Researcher: The target, a STAS domain-containing protein from Hymenobacter, has a single tryptophan, set on a strand at the site facing our helical minibinder.

Target sequence: MEIQREILPESYLLILTDEENSLLDQETLALALRSAVRSGKPSIWVDCSQLHRLPAPTISLLVGYYRRLQQRNVQLVLCHLDDSLQHAFSQTSAATQVPVVPTLLDADLYCHAHLAGAPRASA

Starting binder: METLEEKLDRYYKLIESGKASKEEALAMAKEMERELVKTRKENGREAVRRFIKVLVAAMKILRQ

Co-folded model of the target and the binder:
């Protein structure tokens, strides 16, 4: 299991990978997330296009980082969740707070809107 | 017959050279991401890296 890391001008991209018969290693994911935080980028994108599963420990880790990063004004956005992954992710009420967008393009648009100070309706 | 990586390189060059409008660059990025997603299990790391270059170039134009 590998996590591809790509550095963008204002974002740090993690592409998560598992195999059909194995789970994403939690220590590997935690180390990658720590590296993303240490990058100082204002946004972190988590691409799930290469995942077959989203187990509860992985969801918990992502939610925990989301809450910490939110306090530091760093965006955490997930993308490329197929129907089964989105269903798994939505089963946890705390996870519904994490932004999920369809594509990397949408992740950039989402984060750019927040970085540019675009107005956001509170209602 | 153009491969996904060759098409990504061609689109990157068009966008980076200023030959694509904002609308064209956005459309190119959308097209390339759809193709990347369709073949997501067959894509190597290089295809993803080339797409990131296209995305960054397109968003740079949109932010101007």
């Amino acid at each position: 299991m590998e996590i591809q890391r790509e550095i963008l001008p204002e974002s740090y991209l993690l592409i998560l990978t598992d195999e059909e018969n194995s789970l994403l290693d939690q220590e590997t994911l935690a180390l990658a997330l720590r590296s993303a935080v240490r990058s100082g980028k204002p946004s972190i994108w988590v691409d799930c296009s290469q995942l077959h599963r989203l187990p509860a420990p992985t969801i918990s880790l992502l939610v925990g980082y989301y809450r910490r990063l939110q306090q530091r004004n760093v965006q955490l956005v997930l993308c490329h969740l197929d129907d089964s992954l989105q269903h798994a992710f939505s089963q946890t009420s705390a996870a519904t707070q994490v932004p999920v967008v369809p594509t990397l393009l949408d992740a950039d648009l989402y984060c750019h809107a927040h970085l540019a100070g675009a107005p956001r309706a509170s209602a | 017959m153009e491969t996904l990586e060759e098409k990504l390189d061609r689109y990157y060059k068009l966008i980076e050279s200023g030959k694509a409008s904002k609308e064209e660059a956005l459309a190119m990025a959308k097209e390339m991401e759809r193709e990347l997603v369709k073949t997501r299990k067959e894509n190597g790391r290089e295809a993803v890296r080339r797409f990131i270059k296209v995305l960054v170039a397109a968003m740079k134009i949109l932010r101007q």

Modeller: That is the target's Trp45, and the binder meets the surface around it with its second and third helices. Every structure and outcome here is a computed prediction, with no laboratory measurement behind it. Each variant is compared with the parent sequence, meaning the best design so far.

Researcher: Binder Lys41, on helix 2, hydrogen-bonds to target His52. Arg45, on helix 3, forms a salt bridge with target Glu2 and contacts Gln4. Might Lys41Arg/Arg45Gln be expected to bind more poorly?

Modeller: Yes, poorer binding is expected, so the parent sequence stays. Arg41 rests against target His52 and pairs with Asp82, while Gln45 hydrogen-bonds to Glu2 but leaves Gln4. Losing Arg45's contacts may outweigh the gain, though neither substitution is isolated.

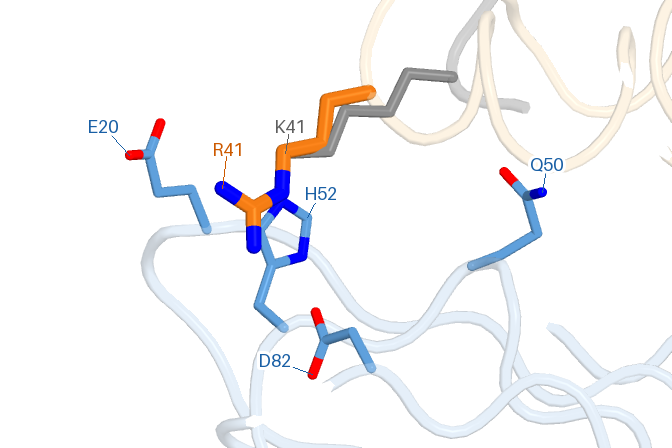
Lys41Arg near target His52 and Asp82, with the old side chain gray, the new one orange and target residues blue. The close-ups each come from a single predicted structure, whose polar contacts are dashed; the description keeps to bonds found in a majority of the models.

Researcher: Met59, on helix 3, lies against target Leu105, Asp108 and Leu109. Suppose Met59Ser were introduced. What would happen to binding?

Modeller: It would likely improve, and Ser59 is carried forward. Serine gives up that packing and hydrogen-bonds to target Asp108. A small polar group probably suits the neighboring carboxylate better than a long, greasy chain.

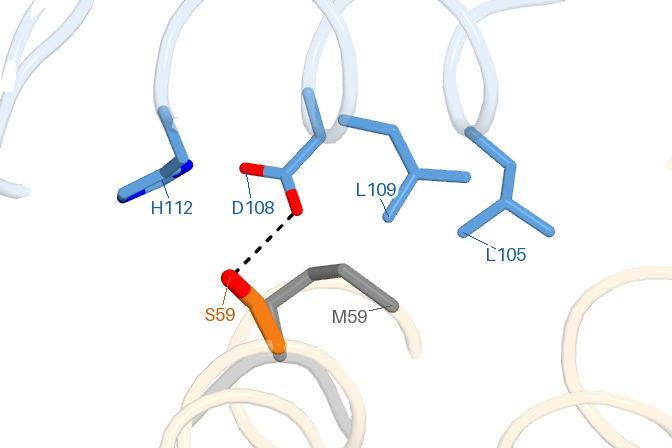
Met59Ser beside target Leu105, Asp108 and Leu109.

Researcher: Arg40, on helix 2, now leans on target Gln50. Which direction does binding move with Arg40Met?

Modeller: Upward, by prediction, so Met40 joins the parent sequence. It keeps the contact with target Gln50 and adds Ile15, whose hydrocarbon surface plausibly prefers an uncharged partner.

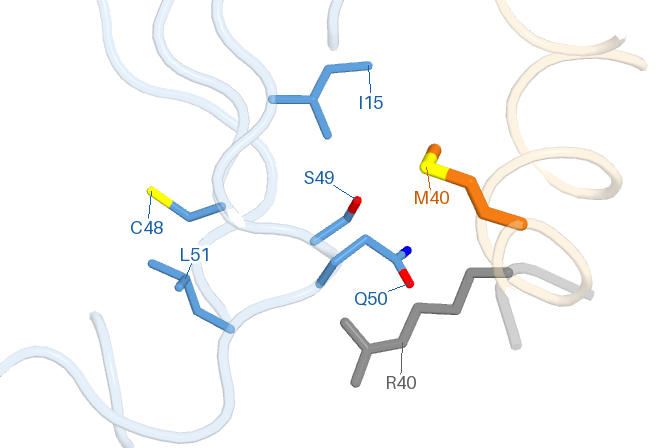
Arg40Met with target Ile15, Ser49 and Gln50.

Researcher: Lys30, on helix 2, touches target Leu105, and Val56, on helix 3, touches target Pro9. How would Lys30Arg/Val56Leu change the interaction?

Modeller: It should strengthen it, and both substitutions are kept. Arg30 only grazes target Leu105, and Leu56 stays on Pro9. Binder Leu55 gains contact with target Leu104 and Asp108, and binder Val37 makes a backbone hydrogen bond to target Gln50. The helices may seat better, but neither substitution can be credited alone.

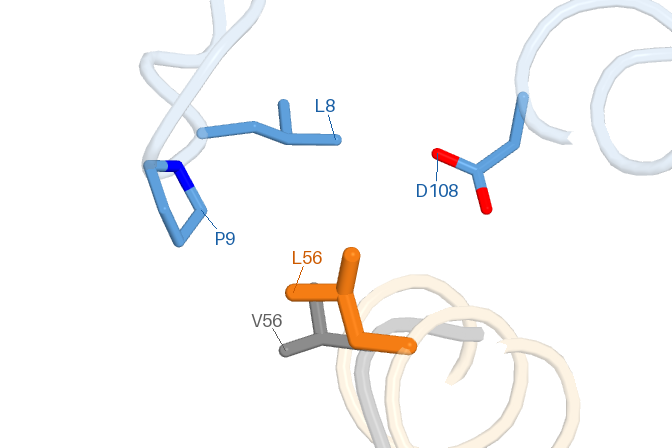
Val56Leu near target Leu8, Pro9 and Asp108.

Researcher: Val48, on helix 3, sits against the target's strand residues Gln4 and Ile15. Might Val48His be expected to bind more poorly?

Modeller: Yes, far poorer binding is expected, and valine stays. Histidine retains only target Ile15, while binder Arg45 loses target Glu2 and Gln4, and binder Val37 loses target His80. The larger, polar ring probably fits badly and displaces its neighbors.

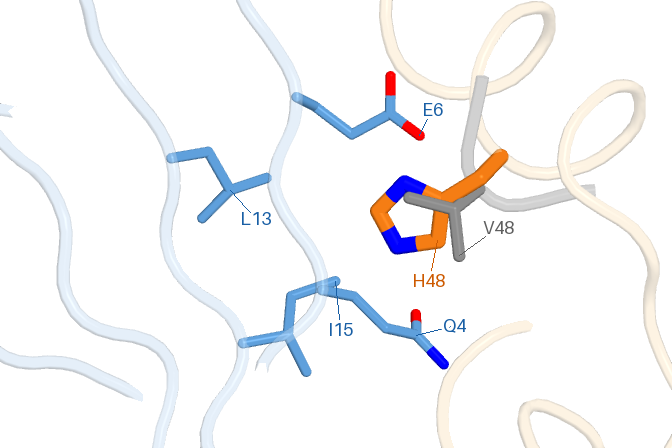
Val48His facing target Gln4, Glu6, Leu13 and Ile15.

Researcher: Arg63, at the end of helix 3, rests on target His112. Suppose Arg63Phe were introduced. What would happen to binding?

Modeller: Probably little change at all, so arginine remains. The ring touches target Leu109 as well as His112, while binder Met40 loses target Ile15. This end of the helix seems to tolerate either chemistry.

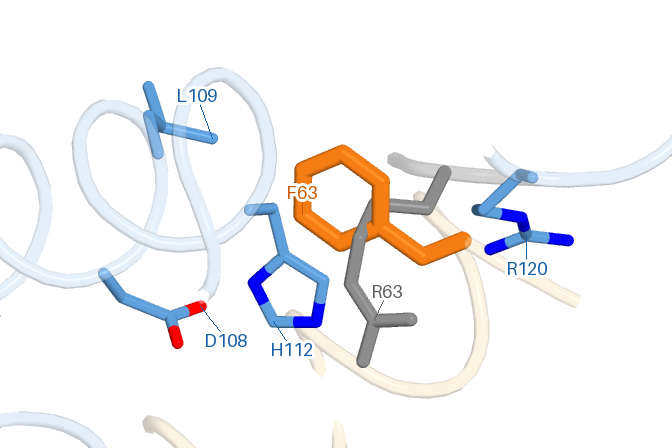
Arg63Phe beside target Asp108, Leu109 and His112.

Researcher: Glu33, on helix 2, hydrogen-bonds to target His80 and the backbone of Leu104 and Leu105, and nestles against His80, Thr103 and Leu104. Which direction does binding move with Glu33Leu?

Modeller: Sharply downward in the prediction, so glutamate is retained. Leucine still touches target Thr103 and Leu104 but makes none of those hydrogen bonds. Backbone NH groups at the start of a helix lack partners within it, and the carboxylate likely caps them, which a hydrocarbon cannot do.

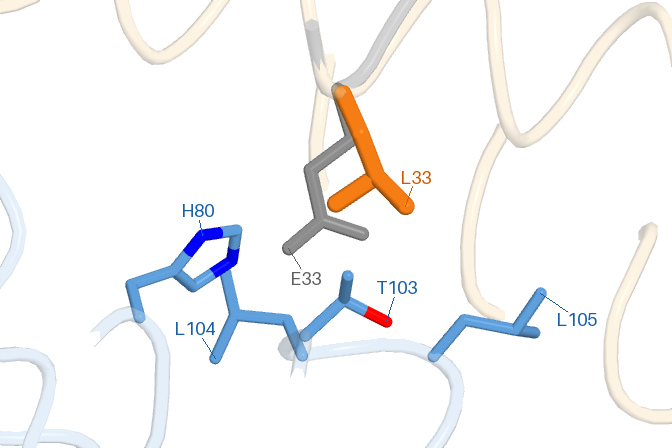
Glu33Leu with target His80, Thr103, Leu104 and Leu105.

Researcher: Leu55, on helix 3, fits among target Trp45, Leu104, Leu105 and Asp108. How would Leu55Gly change the interaction?

Modeller: It would be expected to weaken it greatly, and the variant is dropped. Glycine merely brushes target Leu105. Removing the side chain probably leaves this largely hydrophobic patch unfilled, and glycine may also loosen the helix.

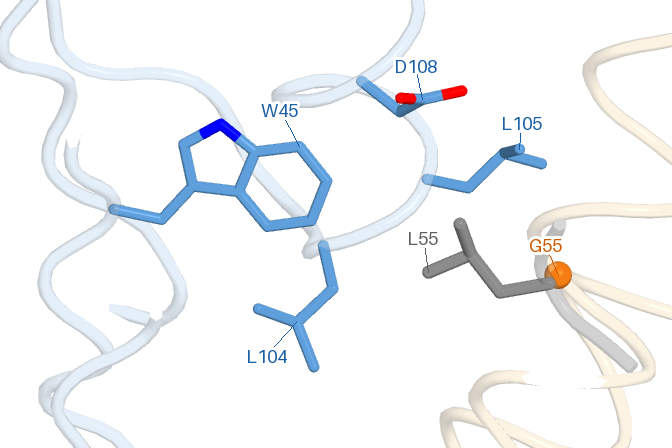
Leu55Gly opposite target Trp45, Leu104, Leu105 and Asp108.

Researcher: With Leu55 on that same patch and Arg30 just skimming target Leu105, might Arg30Lys/Leu55Ala be expected to bind more poorly?

Modeller: Yes, poorer binding is expected, so neither is kept. Lys30 has no consistent partner, Ala55 scarcely reaches target Leu105, and binder Glu33 loses its hydrogen bond to that residue's backbone. Lost packing at position 55 is a plausible cause, but this pair cannot establish it.

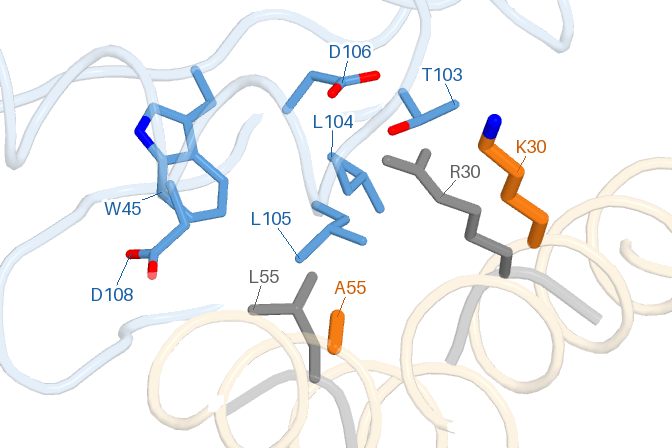
Arg30Lys/Leu55Ala near target Trp45, Leu104, Leu105 and Asp106.

Researcher: Suppose Leu55Ala alone were introduced, shortening the side chain that meets target Trp45 and its neighbors. What would happen to binding?

Modeller: It would probably weaken, so leucine stays. Alanine again hardly touches target Leu105, and the same Glu33 hydrogen bond disappears. This substitution is enough by itself to do harm, presumably because a methyl group cannot fill the space.

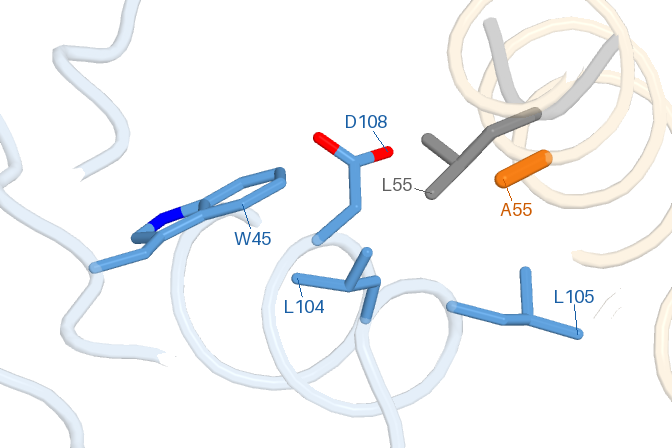
Leu55Ala facing target Trp45, Leu104, Leu105 and Asp108.

Researcher: Binder Met40 contacts target Ile15 and Gln50. Which direction does binding move with Met40Tyr?

Modeller: Nowhere much; it is predicted to stay flat, and methionine remains. Tyrosine keeps both contacts and adds a hydrogen bond to target Gln4. Covering Ile15 may be what matters, with the extra bond only replacing one to water.

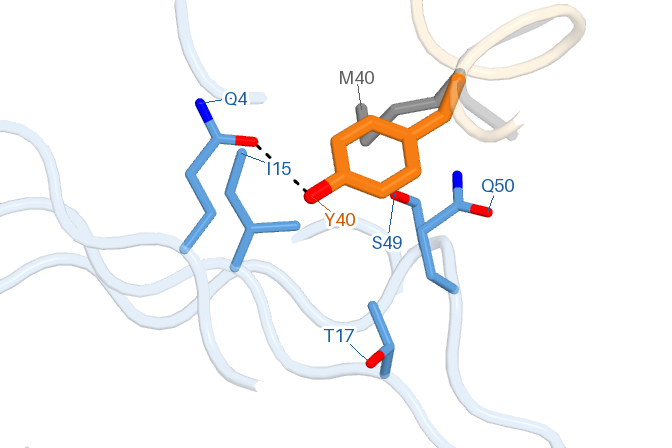
Met40Tyr with target Gln4, Ile15 and Gln50.

Researcher: Arg49, on helix 3, lies along target Glu6 and forms a salt bridge with it. How would Arg49Lys change the interaction?

Modeller: It likely wouldn't change it, so the parent sequence stands. Lysine still touches target Glu6 without the salt bridge, suggesting that this particular pairing adds little while a long, positive side chain remains.

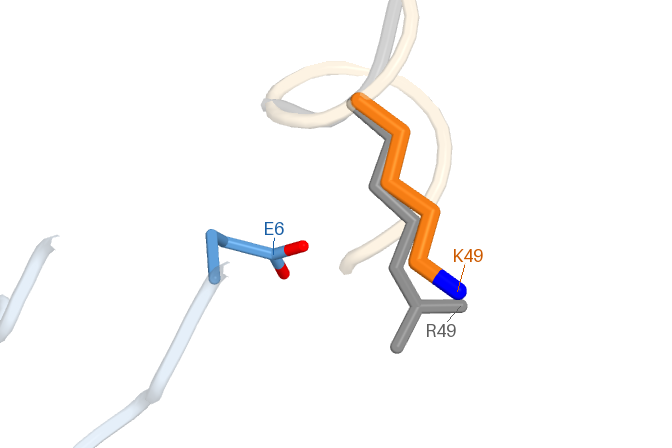
Arg49Lys beside target Glu6.

Researcher: Binder Arg30 makes only glancing contact with target Leu105. Might Arg30His be expected to bind more poorly?

Modeller: No; predicted binding is similar, and arginine stays. Histidine touches target Leu105 just as lightly, so there is probably little here to gain or lose in this parent sequence.

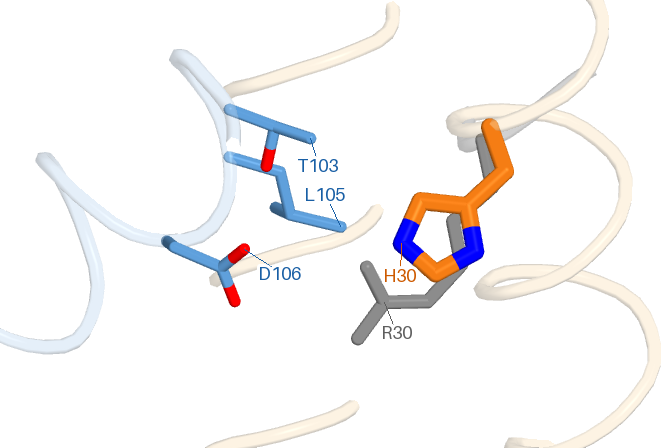
Arg30His near target Thr103, Leu105 and Asp106.

Researcher: Take that lightly engaged Arg30 again, along with Leu55 among target Trp45, Leu104, Leu105 and Asp108. Suppose Arg30Asn/Leu55Phe were introduced. What would happen to binding?

Modeller: It would probably weaken a great deal, and both are discarded. Asn30 grazes target Leu105. Phe55 keeps leucine's partners and adds target Leu8, yet binder Glu33 loses its bond to the Leu105 backbone. The ring may be too bulky for close seating, although a contribution from Asn30 cannot be excluded.

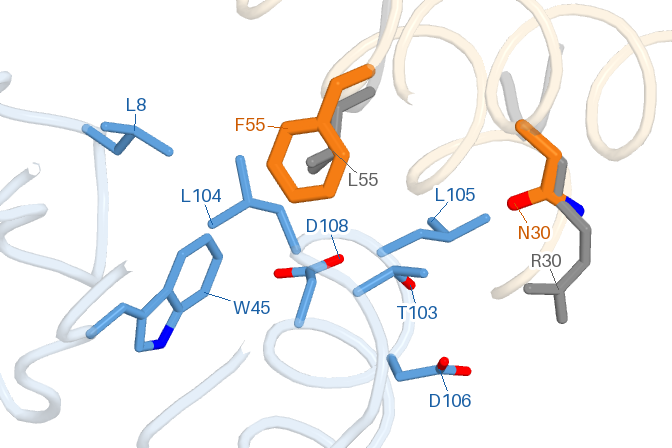
Arg30Asn/Leu55Phe with target Leu8, Trp45, Leu104 and Leu105.

Researcher: Leu26, on helix 2, now scarcely reaches target Leu105. Which direction does binding move with Leu26Glu?

Modeller: Upward, as modelled, and Glu26 enters the parent sequence. It too hardly touches target Leu105, while binder Leu62 gains contact with target Leu109. Glutamate's own contacts don't explain the result; it may simply suit a position likely exposed to water.

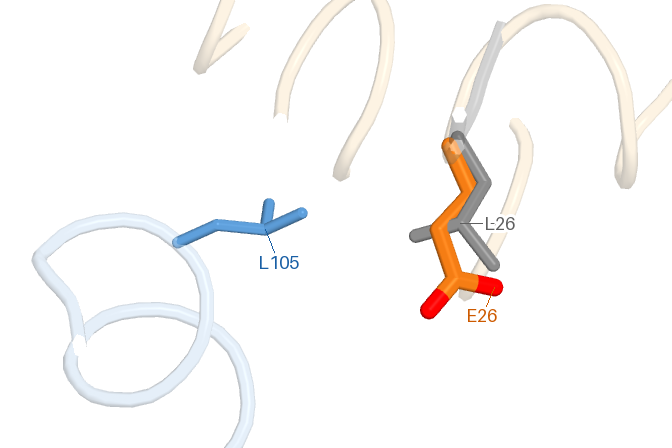
Leu26Glu near target Leu105.

Researcher: In this parent sequence, Arg30 lies against target Leu105 and forms a salt bridge with Asp106, while Ser59 hydrogen-bonds to target Asp108. How would Arg30Lys/Ser59Arg change the interaction?

Modeller: It is predicted to weaken it, so neither is adopted. Lys30 keeps target Leu105 but loses Asp106. Arg59 forms salt bridges with target Glu10 and Asp108, as does binder Arg63, yet binder Leu62 and Arg63 both leave target Leu109. The new charge pairs may not repay the lost contacts, though the two substitutions' effects cannot be separated.

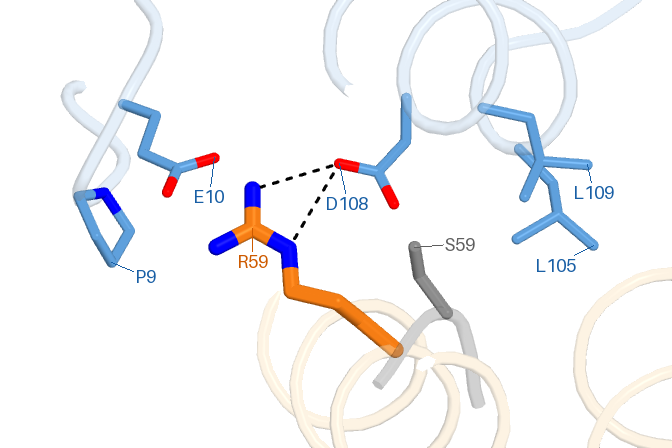
Ser59Arg among target Glu10, Asp108 and Leu109.

Researcher: Ile52, on helix 3, rests on the target's strand residues Glu6 and Leu8. Might Ile52Arg be expected to bind more poorly?

Modeller: Yes, much poorer binding is expected, and isoleucine stays. Arginine pairs with target Glu6, hydrogen-bonds to the Ile7 backbone and still touches Leu8. However, binder helix 2 loses contacts with target His80 and Gln50, suggesting that accommodating the long, charged chain shifts the binder.

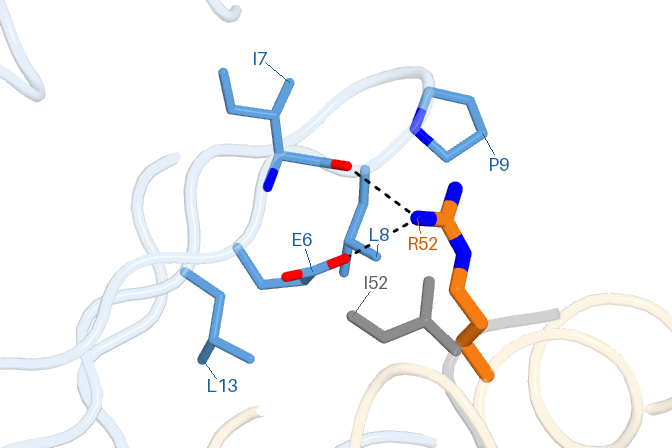
Ile52Arg against target Glu6, Ile7 and Leu8.

Researcher: Which design comes out best overall?

Modeller: The one carrying Leu26Glu/Lys30Arg/Arg40Met/Val56Leu/Met59Ser. It is predicted to bind far better than the starting binder, and its interface is modelled with confidence.

Final binder: METLEEKLDRYYKLIESGKASKEEAEAMAREMERELVKTMKENGREAVRRFIKVLLAASKILRQ

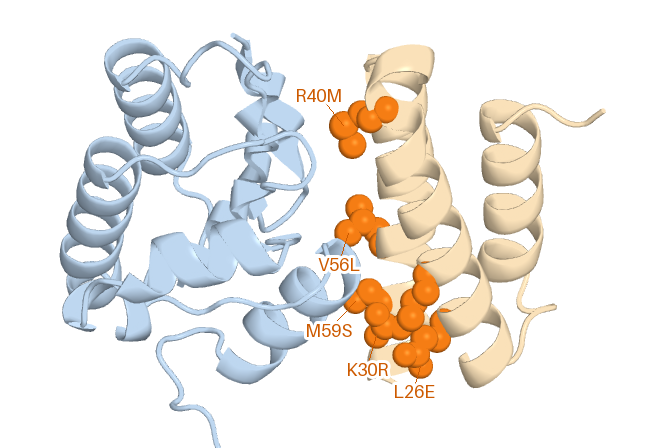
The whole final complex, with the target pale blue, the binder pale orange and side chains that differ from the start as orange spheres.

Researcher: What does this target want from a binder?

Modeller: The predictions favor a polar anchor beside closely fitted aliphatic side chains. Binder Glu33 supplies the anchor, bonding to target His80 and the backbone of Leu104 and Leu105. Binder Leu55 fills the patch at target Trp45, while binder Val48 and Ile52 cover the strands around target Ile15 and Leu8.

Around that core, they favor methionine or tyrosine at binder position 40 to reach target Ile15, a small serine at 59 for target Asp108, and glutamate over leucine at 26. Arg30 and Leu56 are supported as a pair, and positions 49 and 63 tolerate lysine and phenylalanine respectively.

They argue against making position 33 hydrophobic, shrinking Leu55 or probably enlarging it, and putting bulky polar or charged residues at 48 or 52. Extra salt bridges appear to be a poor trade when they disturb the fit elsewhere.